Nanobody design against the bacterial protease Prp

The nanobody covered one face of a helix, a neighbouring strand and the short loop joining them on the bacterial ribosomal processing cysteine protease Prp. This surface offered aromatic and aliphatic side chains, several glutamates and an exposed strand edge.

Target sequence: MIRVEITRGRIKVNGHAGAGAKGSDPVCAAVSTLAWTLIYGISEVIGIEVTILREAKGELEAVWKNDNSREELVLVETVCGSLREIAKKNPKRIIMNDECAS

Starting nanobody: QVQLQESGGGLVQAGGSLRLSCAAAGRTDSIFIMGWFRQAPGKEREFVGTMSKSRGLTYYADSVKGRFIISRDNAKNTVYLQMNSLKPEDTAVYYCAASEDIRIFEGGDFYWGQGTQVTVSS

In silico complex, binder last:
């Protein structure tokens, strides 16, 4: 079970590295890619400082100061929307809790 | 190829401070993350902390949070580790590390320096 929590200023993902071999779990790979895309976009493209609180096998948590910019909003909403679509197609694999756009 | 050269190790009393430097040379344009690992005698190499080239992404091990500060001088392709409030448990060989991947534990390979000894006496 992959657990995804995402808000403006925080992302936490657990269970996305499963027990399977690397690259044999496309759902875990998709969630992981989207989470790191968000972190990269916030820190390296927009330029908002991001702090990793935890990175381990199947664990990722990062925080940043939400500056209420349109750039941060657009990126967070984009990743939230993509994660919601994956979660809808994989309800037995993904639990998602988000406070982005409704 | 990337070559990493550490300096600044030494002997220091508990409670003291020390500053390590690591200069990168070679094909440094692709380096995303630089930082530090350490290895105490008889133990596995452990993560200390990293900082992205932009300085916008940081990560520290719990054991050093608040005591160690990573900084970078990108014009010199150099990363620093300011170590404060040193404890005997911080005694280790400190290795500079560099990666082309944003992910530390699930990403690609690291480039490694040869290490510099830090010894903290009680």
């Amino acid at each position: 079970m992959i657990r995804v929590e995402i808000t403006r200023g925080r992302i936490k993902v657990n269970g996305h590295a499963g027990a399977g071999a690397k690259g044999s779990d496309p759902v875990c790979a998709a969630v992981s890619t989207l989470a790191w895309t968000l972190i990269y976009g916030i820190s390296e493209v927009i330029g908002i400082e991001v702090t990793i609180l935890r990175e381990a096998k199947g664990e990722l948590e990062a925080v940043w100061k939400n500056d209420n910019s349109r750039e941060e909003l657009v990126l967070v909403e984009t990743v939230c929307g993509s994660l919601r679509e994956i979660a809808k197609k994989n309800p037995k694999r993904i639990i998602m809790n988000d406070e982005c756009a409704s | 190829q990337v070559q990493l050269q550490e300096s600044g190790g030494g002997l220091v009393q508990a409670g003291g401070s020390l500053r390590l430097s690591c200069a990168a040379a070679g094909r440094t344009d692709s380096i995303f993350i630089m930082g530090w690992f350490r290895q105490a005698p008889g133990k596995e190499r452990e993560f200390v902390g990293t900082m992205s080239k932009s300085r916008g992404l940081t990560y520290y091990a719990d054991s050093v949070k608040g005591r160690f500060i990573i900084s970078r001088d990108n014009a010199k392709n150099t990363v620093y580790l300011q170590m404060n409030s040193l404890k005997p448990e911080d005694t280790a060989v400190y290795y500079c590390a560099a990666s082309e991947d944003i992910r530390i534990f699930e990403g690609g390979d690291f480039y490694w320096g040869q290490g510099t000894q830090v010894t903290v006496s009680s």

The structures and all effects on binding described here were calculated rather than measured. Residues are numbered sequentially along each chain, not by an antibody convention.

In the starting model, the nanobody's CDR2 ran alongside the target strand, where its Gly56 and Thr58 made backbone hydrogen bonds and its Leu57 and Tyr59 supplied side-chain packing. Its Ser52 and Ser54 hydrogen-bonded to target Glu44, and Phe32 of CDR1 rested against target Tyr40 and Glu44. CDR3 reached target Trp36, Tyr40 and Glu55. Each candidate was made from, and compared with, the best design up to that point, called the parent sequence.

Candidate 1. The swap was glycine 56 to asparagine in CDR2, where the glycine had only a backbone hydrogen bond with target Val50. The candidate was predicted to bind much more tightly and became the parent sequence. Asn56 kept that bond, added one to the backbone of target Ser43, and lay against target Ser43, Gly47 and Ile48. The small polar side chain probably filled vacant space where the helix turned into the loop, while satisfying an exposed backbone group.

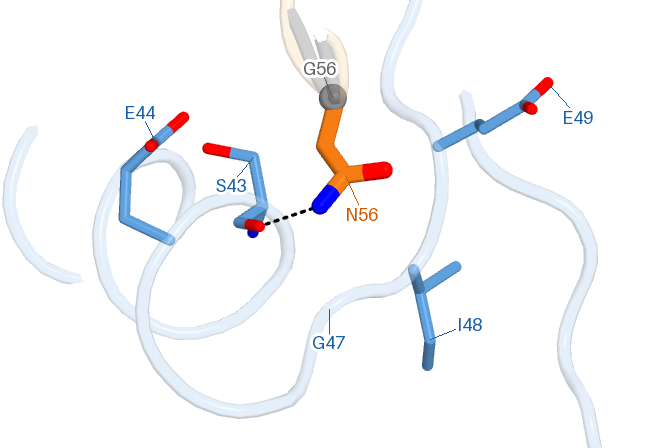
Glycine 56 to asparagine near target Ser43, Gly47 and Ile48, with the old residue in gray, the new side chain in orange and target residues in blue. Throughout, dashed lines are the polar contacts of just the one model drawn; a bond that most other predictions lack is treated as absent in the text.

Candidate 2. Two CDR2 swaps came together, serine 54 to alanine and leucine 57 to phenylalanine. The serine had hydrogen-bonded to target Glu44, and the leucine had sat among target Ile39, Val50 and Ile52. The calculation strongly disfavored the pair, and it was dropped. No reliable bound arrangement emerged, so contacts could not explain the result. Loss of the hydroxyl and crowding by the ring were both plausible causes.

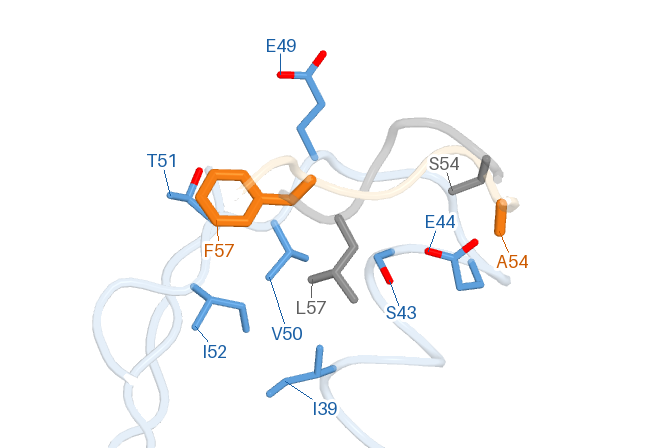
Serine 54 to alanine and leucine 57 to phenylalanine, overlaid on the parent's pose, with target Ile39, Glu44, Val50 and Ile52.

Candidate 3. Tyrosine 59 to tryptophan in CDR2 was combined with isoleucine 102 to aspartate in CDR3. The tyrosine had covered target Ile52, Arg54 and Glu55 and bonded to the Glu55 backbone, while the isoleucine had touched target Trp36 and Tyr40. This design was predicted to bind far more weakly, so the parent sequence stood. Its placement on the target was uncertain. A charge beside aromatic rings or a bulkier ring against the strand could have been responsible.

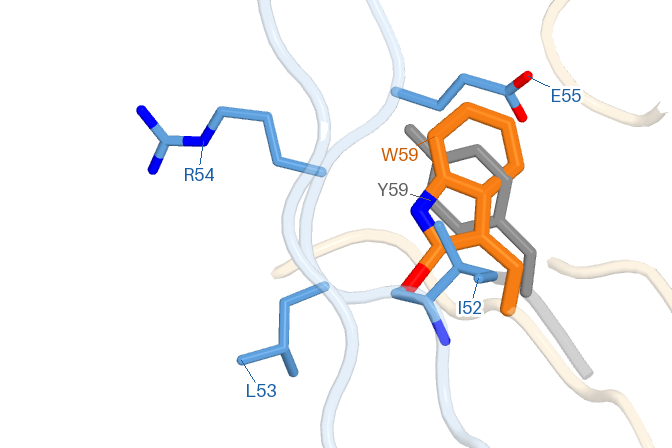
Tyrosine 59 to tryptophan beside target Ile52, Leu53, Arg54 and Glu55.

Candidate 4. The swaps were leucine 57 to tyrosine and tyrosine 59 to arginine. In the parent, the leucine occupied the hydrophobic patch between helix and strand, and the tyrosine lay over target Ile52, Arg54 and Glu55. Together they were predicted to be highly deleterious, and neither swap was kept. The model gave no dependable contacts. Both swaps put more polar groups at packing positions, which may have been costly, but their effects could not be separated.

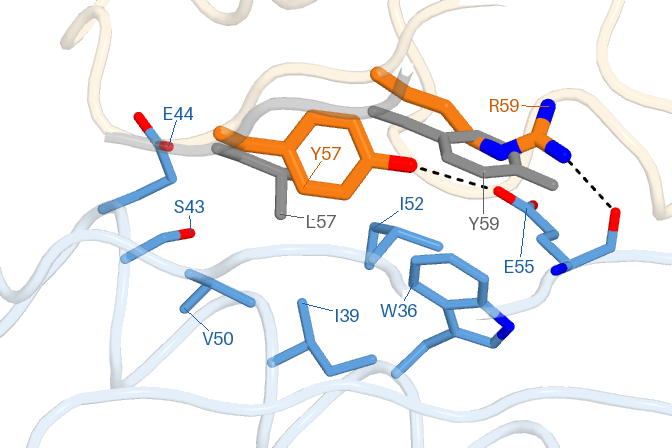
Leucine 57 to tyrosine and tyrosine 59 to arginine, with target Ile39, Val50, Ile52 and Glu55.

Candidate 5. Glutamate 106 to tyrosine replaced a CDR3 residue that hydrogen-bonded to target Ser32 in the parent. The swap was predicted to be about neutral and was not adopted. Tyr106 lost the bond and only grazed target Glu55, Lys57 and Gly58, which suggested a peripheral position where neither side chain contributed much.

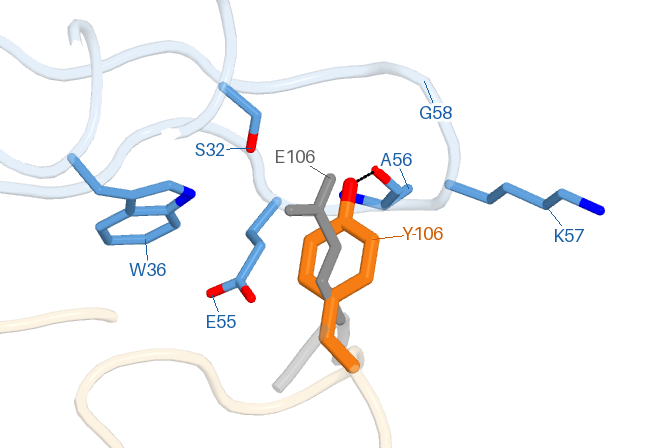
Glutamate 106 to tyrosine near target Ser32, Glu55, Lys57 and Gly58.

Candidate 6. Leucine 57 to methionine altered the CDR2 side chain that met target Ile39, Val50 and Ile52. The resulting nanobody was predicted to bind more weakly and was set aside. Met57 still reached Ile39 and Ile52 but exchanged Val50 for target Ser43. Hydrophobicity alone seemed insufficient here, and branched leucine probably fitted the patch better than a flexible, unbranched chain.

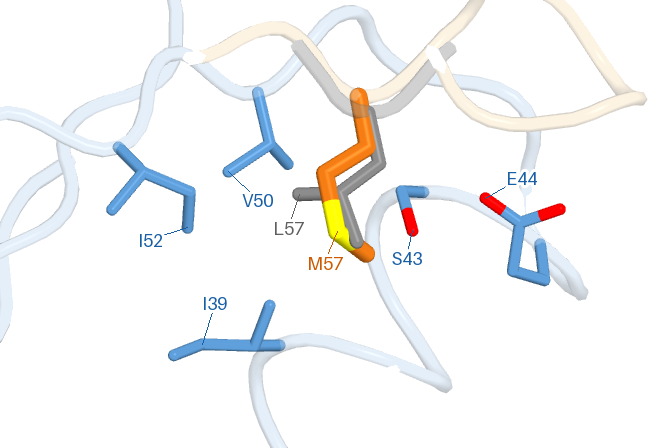
Leucine 57 to methionine among target Ile39, Ser43, Val50 and Ile52.

Candidate 7. Tyrosine 59 to phenylalanine was paired with glutamate 106 to glycine. The tyrosine had packed along the strand and bonded to the backbone of target Glu55, and the glutamate had bonded to target Ser32. The calculation favored this candidate, and both swaps entered the parent sequence. Phe59 retained the packing against target Ile52, Arg54 and Glu55, Gly106 made no lasting contact, and the nanobody's Ile104 now leaned on Glu55. The lost hydrogen bonds were apparently dispensable. Glycine may have let CDR3 settle closer, although neither swap could be credited alone.

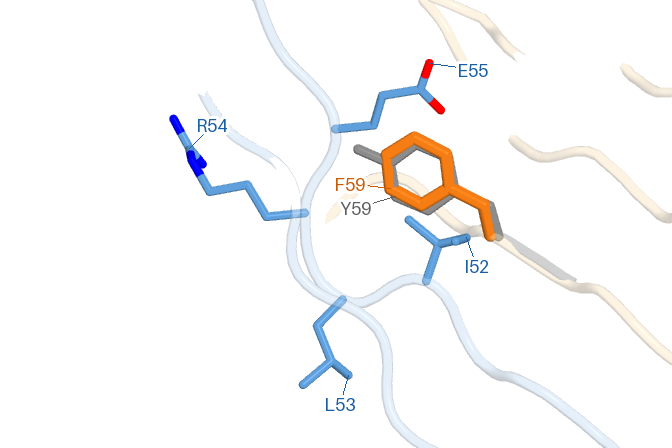
Tyrosine 59 to phenylalanine beside target Ile52, Arg54 and Glu55.

Candidate 8. Serine 54 to tyrosine changed a CDR2 hydrogen-bond partner of target Glu44. It was predicted to be severely deleterious and was discarded. The complex could not be modelled with confidence, leaving no contacts to interpret. Possibly the ring carried the hydroxyl too far out to stand in for that of serine.

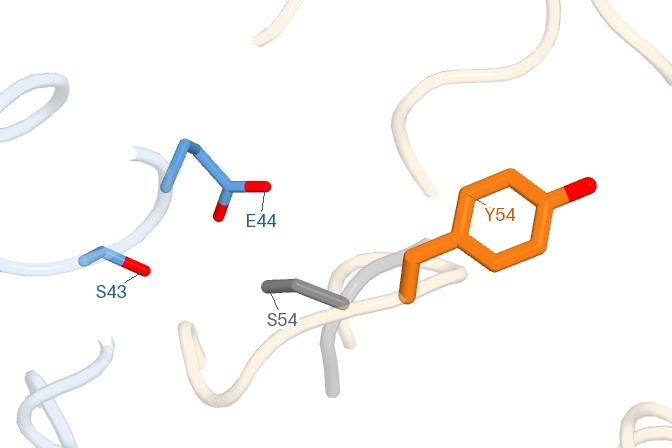
Serine 54 to tyrosine near target Ser43 and Glu44.

Candidate 9. This design carried threonine 58 to valine and isoleucine 102 to glutamine. The threonine's backbone had paired with target Val50 and Ile52, and the isoleucine had rested on target Trp36 and Tyr40. It was predicted to bind much more weakly and went no further. Val58 preserved the pairing, but Gln102 touched only Tyr40. Elsewhere, nanobody Leu57 lost target Ile39 and Phe59 lost target Arg54, while Asn56 picked up target Glu49. A polar residue on the aromatic patch was a plausible cause, though the valine could also have contributed.

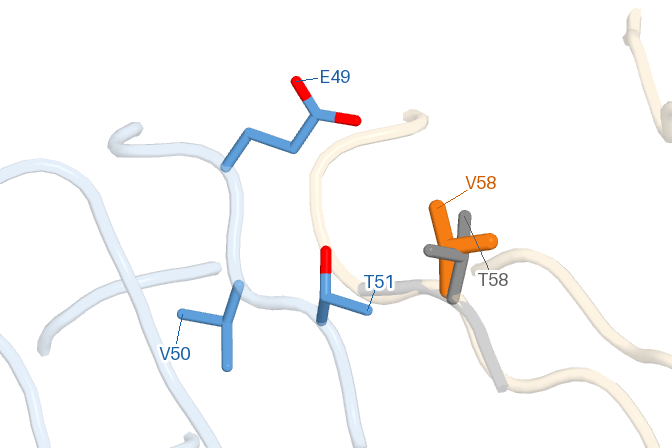
Threonine 58 to valine alongside target Glu49, Val50 and Thr51.

Candidate 10. Phenylalanine 59 to tryptophan enlarged the CDR2 ring that lay over target Ile52, Arg54 and Glu55. The swap was strongly disfavored by the calculation, so phenylalanine stayed. Trp59 contacted Ile52 and Glu55 but no longer Arg54. The site appeared to suit a single six-membered ring, consistent with candidates 3 and 4.

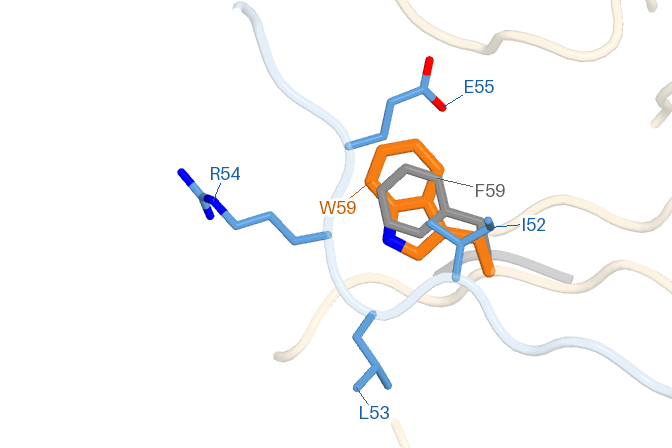
Phenylalanine 59 to tryptophan beside target Ile52, Arg54 and Glu55.

Candidate 11. In CDR3, arginine 103 to valine shortened a side chain that lay against target Trp36. The candidate was predicted to bind far more weakly and was not retained. Val103 still touched Trp36, but nanobody Ile104 and Phe105 lost their backbone hydrogen bonds to target Glu55, and Ile104 lost its packing there too. Arginine therefore seemed to help hold the adjoining loop in shape.

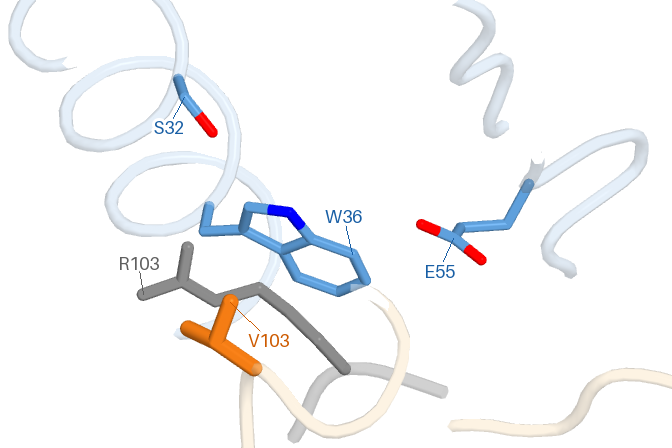
Arginine 103 to valine with target Ser32, Trp36 and Glu55.

Candidate 12. Arginine 103 to tryptophan placed an aromatic ring at the same contact with target Trp36. This was predicted to be highly deleterious, and arginine remained. Trp103 met Trp36, but nanobody Ile102 lost its own contact with that residue, Ile104 lost its bond to target Glu55, and Leu57 parted from target Ile39. Nanobody Asn56 gained target Glu49. As with valine, touching Trp36 was apparently not enough, and arginine's long, flexible chain may have done so without disturbing its neighbours.

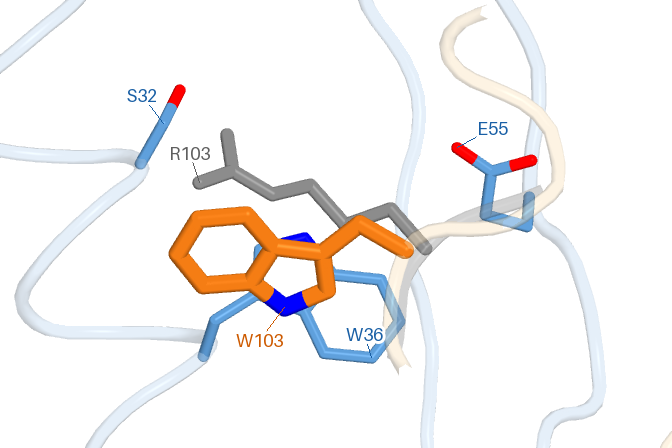
Arginine 103 to tryptophan with target Ser32, Trp36 and Glu55.

Candidate 13. Isoleucine 102 to methionine changed the CDR3 residue resting on target Trp36 and Tyr40. The predicted effect was roughly neutral, and the parent sequence was unchanged. Met102 contacted both rings, suggesting that this patch tolerated some variation in the shape of a nonpolar side chain.

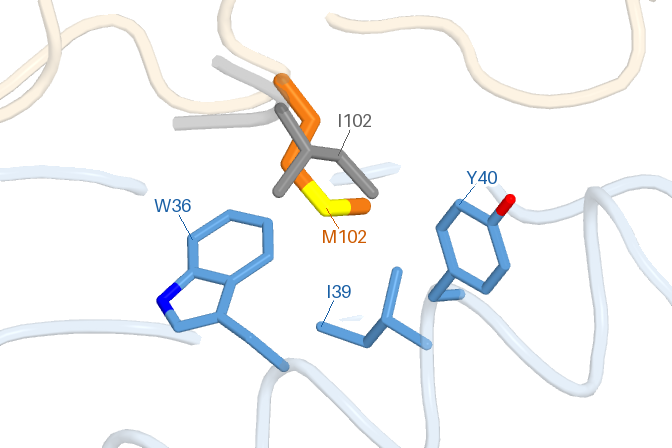
Isoleucine 102 to methionine near target Trp36, Ile39 and Tyr40.

Candidate 14. Isoleucine 104 to valine trimmed a CDR3 residue that both packed against target Glu55 and bonded to it through the backbone. The swap was predicted to be beneficial and joined the parent sequence. Val104 kept the hydrogen bond but gave up the packing, so the contacts did not explain the gain. A smaller side chain may simply have been easier to accommodate beside the glutamate.

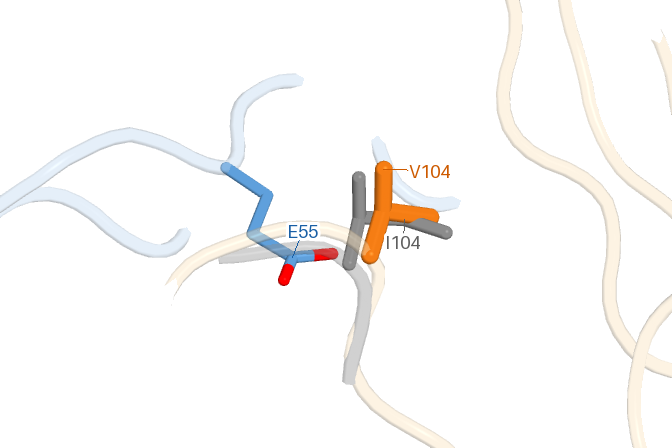
Isoleucine 104 to valine next to target Glu55.

Candidate 15. Serine 54 to tyrosine was tried on the updated parent sequence, where the serine still bonded to target Glu44. The calculation disfavored it, and serine was kept. Tyr54 lay against Glu44 without a hydrogen bond, and nanobody Asn56 lost touch with target Ile48. The predicted penalty was smaller than in candidate 8, but both results suggested that a short hydrogen-bond donor suited this carboxylate better than a bulky ring.

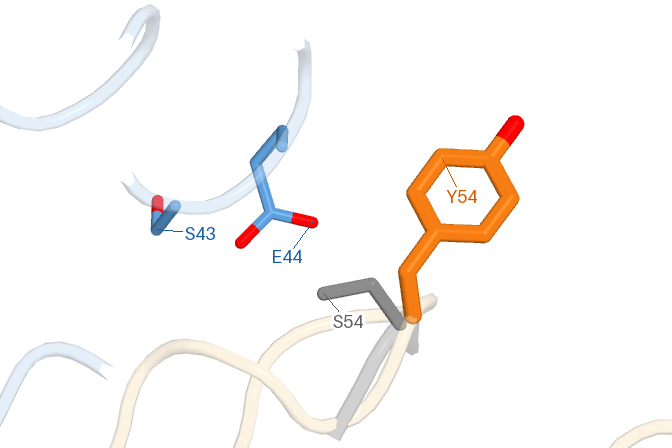
Serine 54 to tyrosine beside target Ser43 and Glu44.

Candidate 16. Valine 104 to proline altered a CDR3 residue whose backbone hydrogen-bonded to target Glu55. The design was predicted to bind much more weakly and was not carried forward. Pro104 touched target Ile52, and the bond to Glu55 was gone. Proline has no backbone amide hydrogen to donate, which likely explained why it could not replace valine or isoleucine.

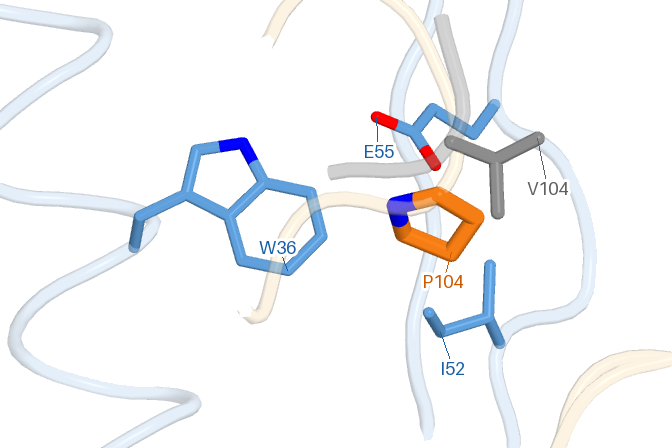
Valine 104 to proline with target Trp36, Ile52 and Glu55.

The best design overall was candidate 14, which was predicted to bind much more tightly than the starting nanobody. It carried glycine 56 to asparagine, tyrosine 59 to phenylalanine, isoleucine 104 to valine and glutamate 106 to glycine. Its interface was modelled with confidence and also included a hydrogen bond from framework Lys65 to the backbone of target Leu53.

Final nanobody: QVQLQESGGGLVQAGGSLRLSCAAAGRTDSIFIMGWFRQAPGKEREFVGTMSKSRNLTFYADSVKGRFIISRDNAKNTVYLQMNSLKPEDTAVYYCAASEDIRVFGGGDFYWGQGTQVTVSS

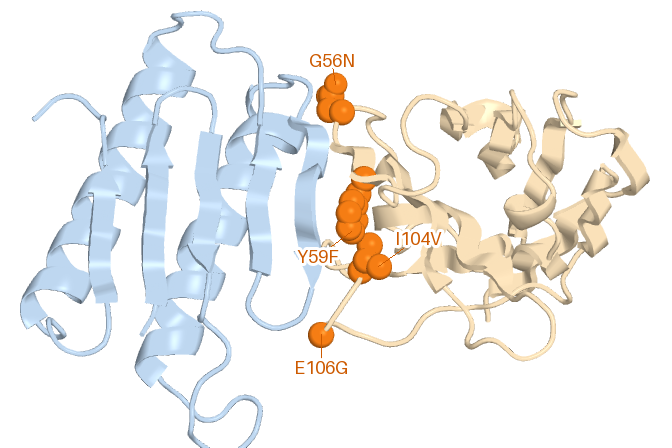
The whole final complex, with the target in pale blue, the nanobody in pale orange and the side chains that differ from the start as orange spheres.

Against this target, the predictions favored a CDR2 whose backbone paired with the strand at target Val50 and Ile52. On the nanobody, they preferred asparagine at 56 by the end of the helix, branched leucine at 57 in the hydrophobic patch, a single aromatic ring at 59, and a small serine at 54 for target Glu44. In CDR3 they favored a nonpolar residue at 102 against target Trp36 and Tyr40, arginine at 103 and valine at 104, with the backbone at 104 and 105 free to bond to target Glu55. Position 106 appeared to need no contact of its own. The calculation disfavored tyrosine at 54, methionine at 57, tryptophan at 59, valine or tryptophan at 103, and proline at 104. Aromatic rings at 57, arginine at 59 and polar residues at 102 also looked best avoided, though they were tried only alongside other swaps.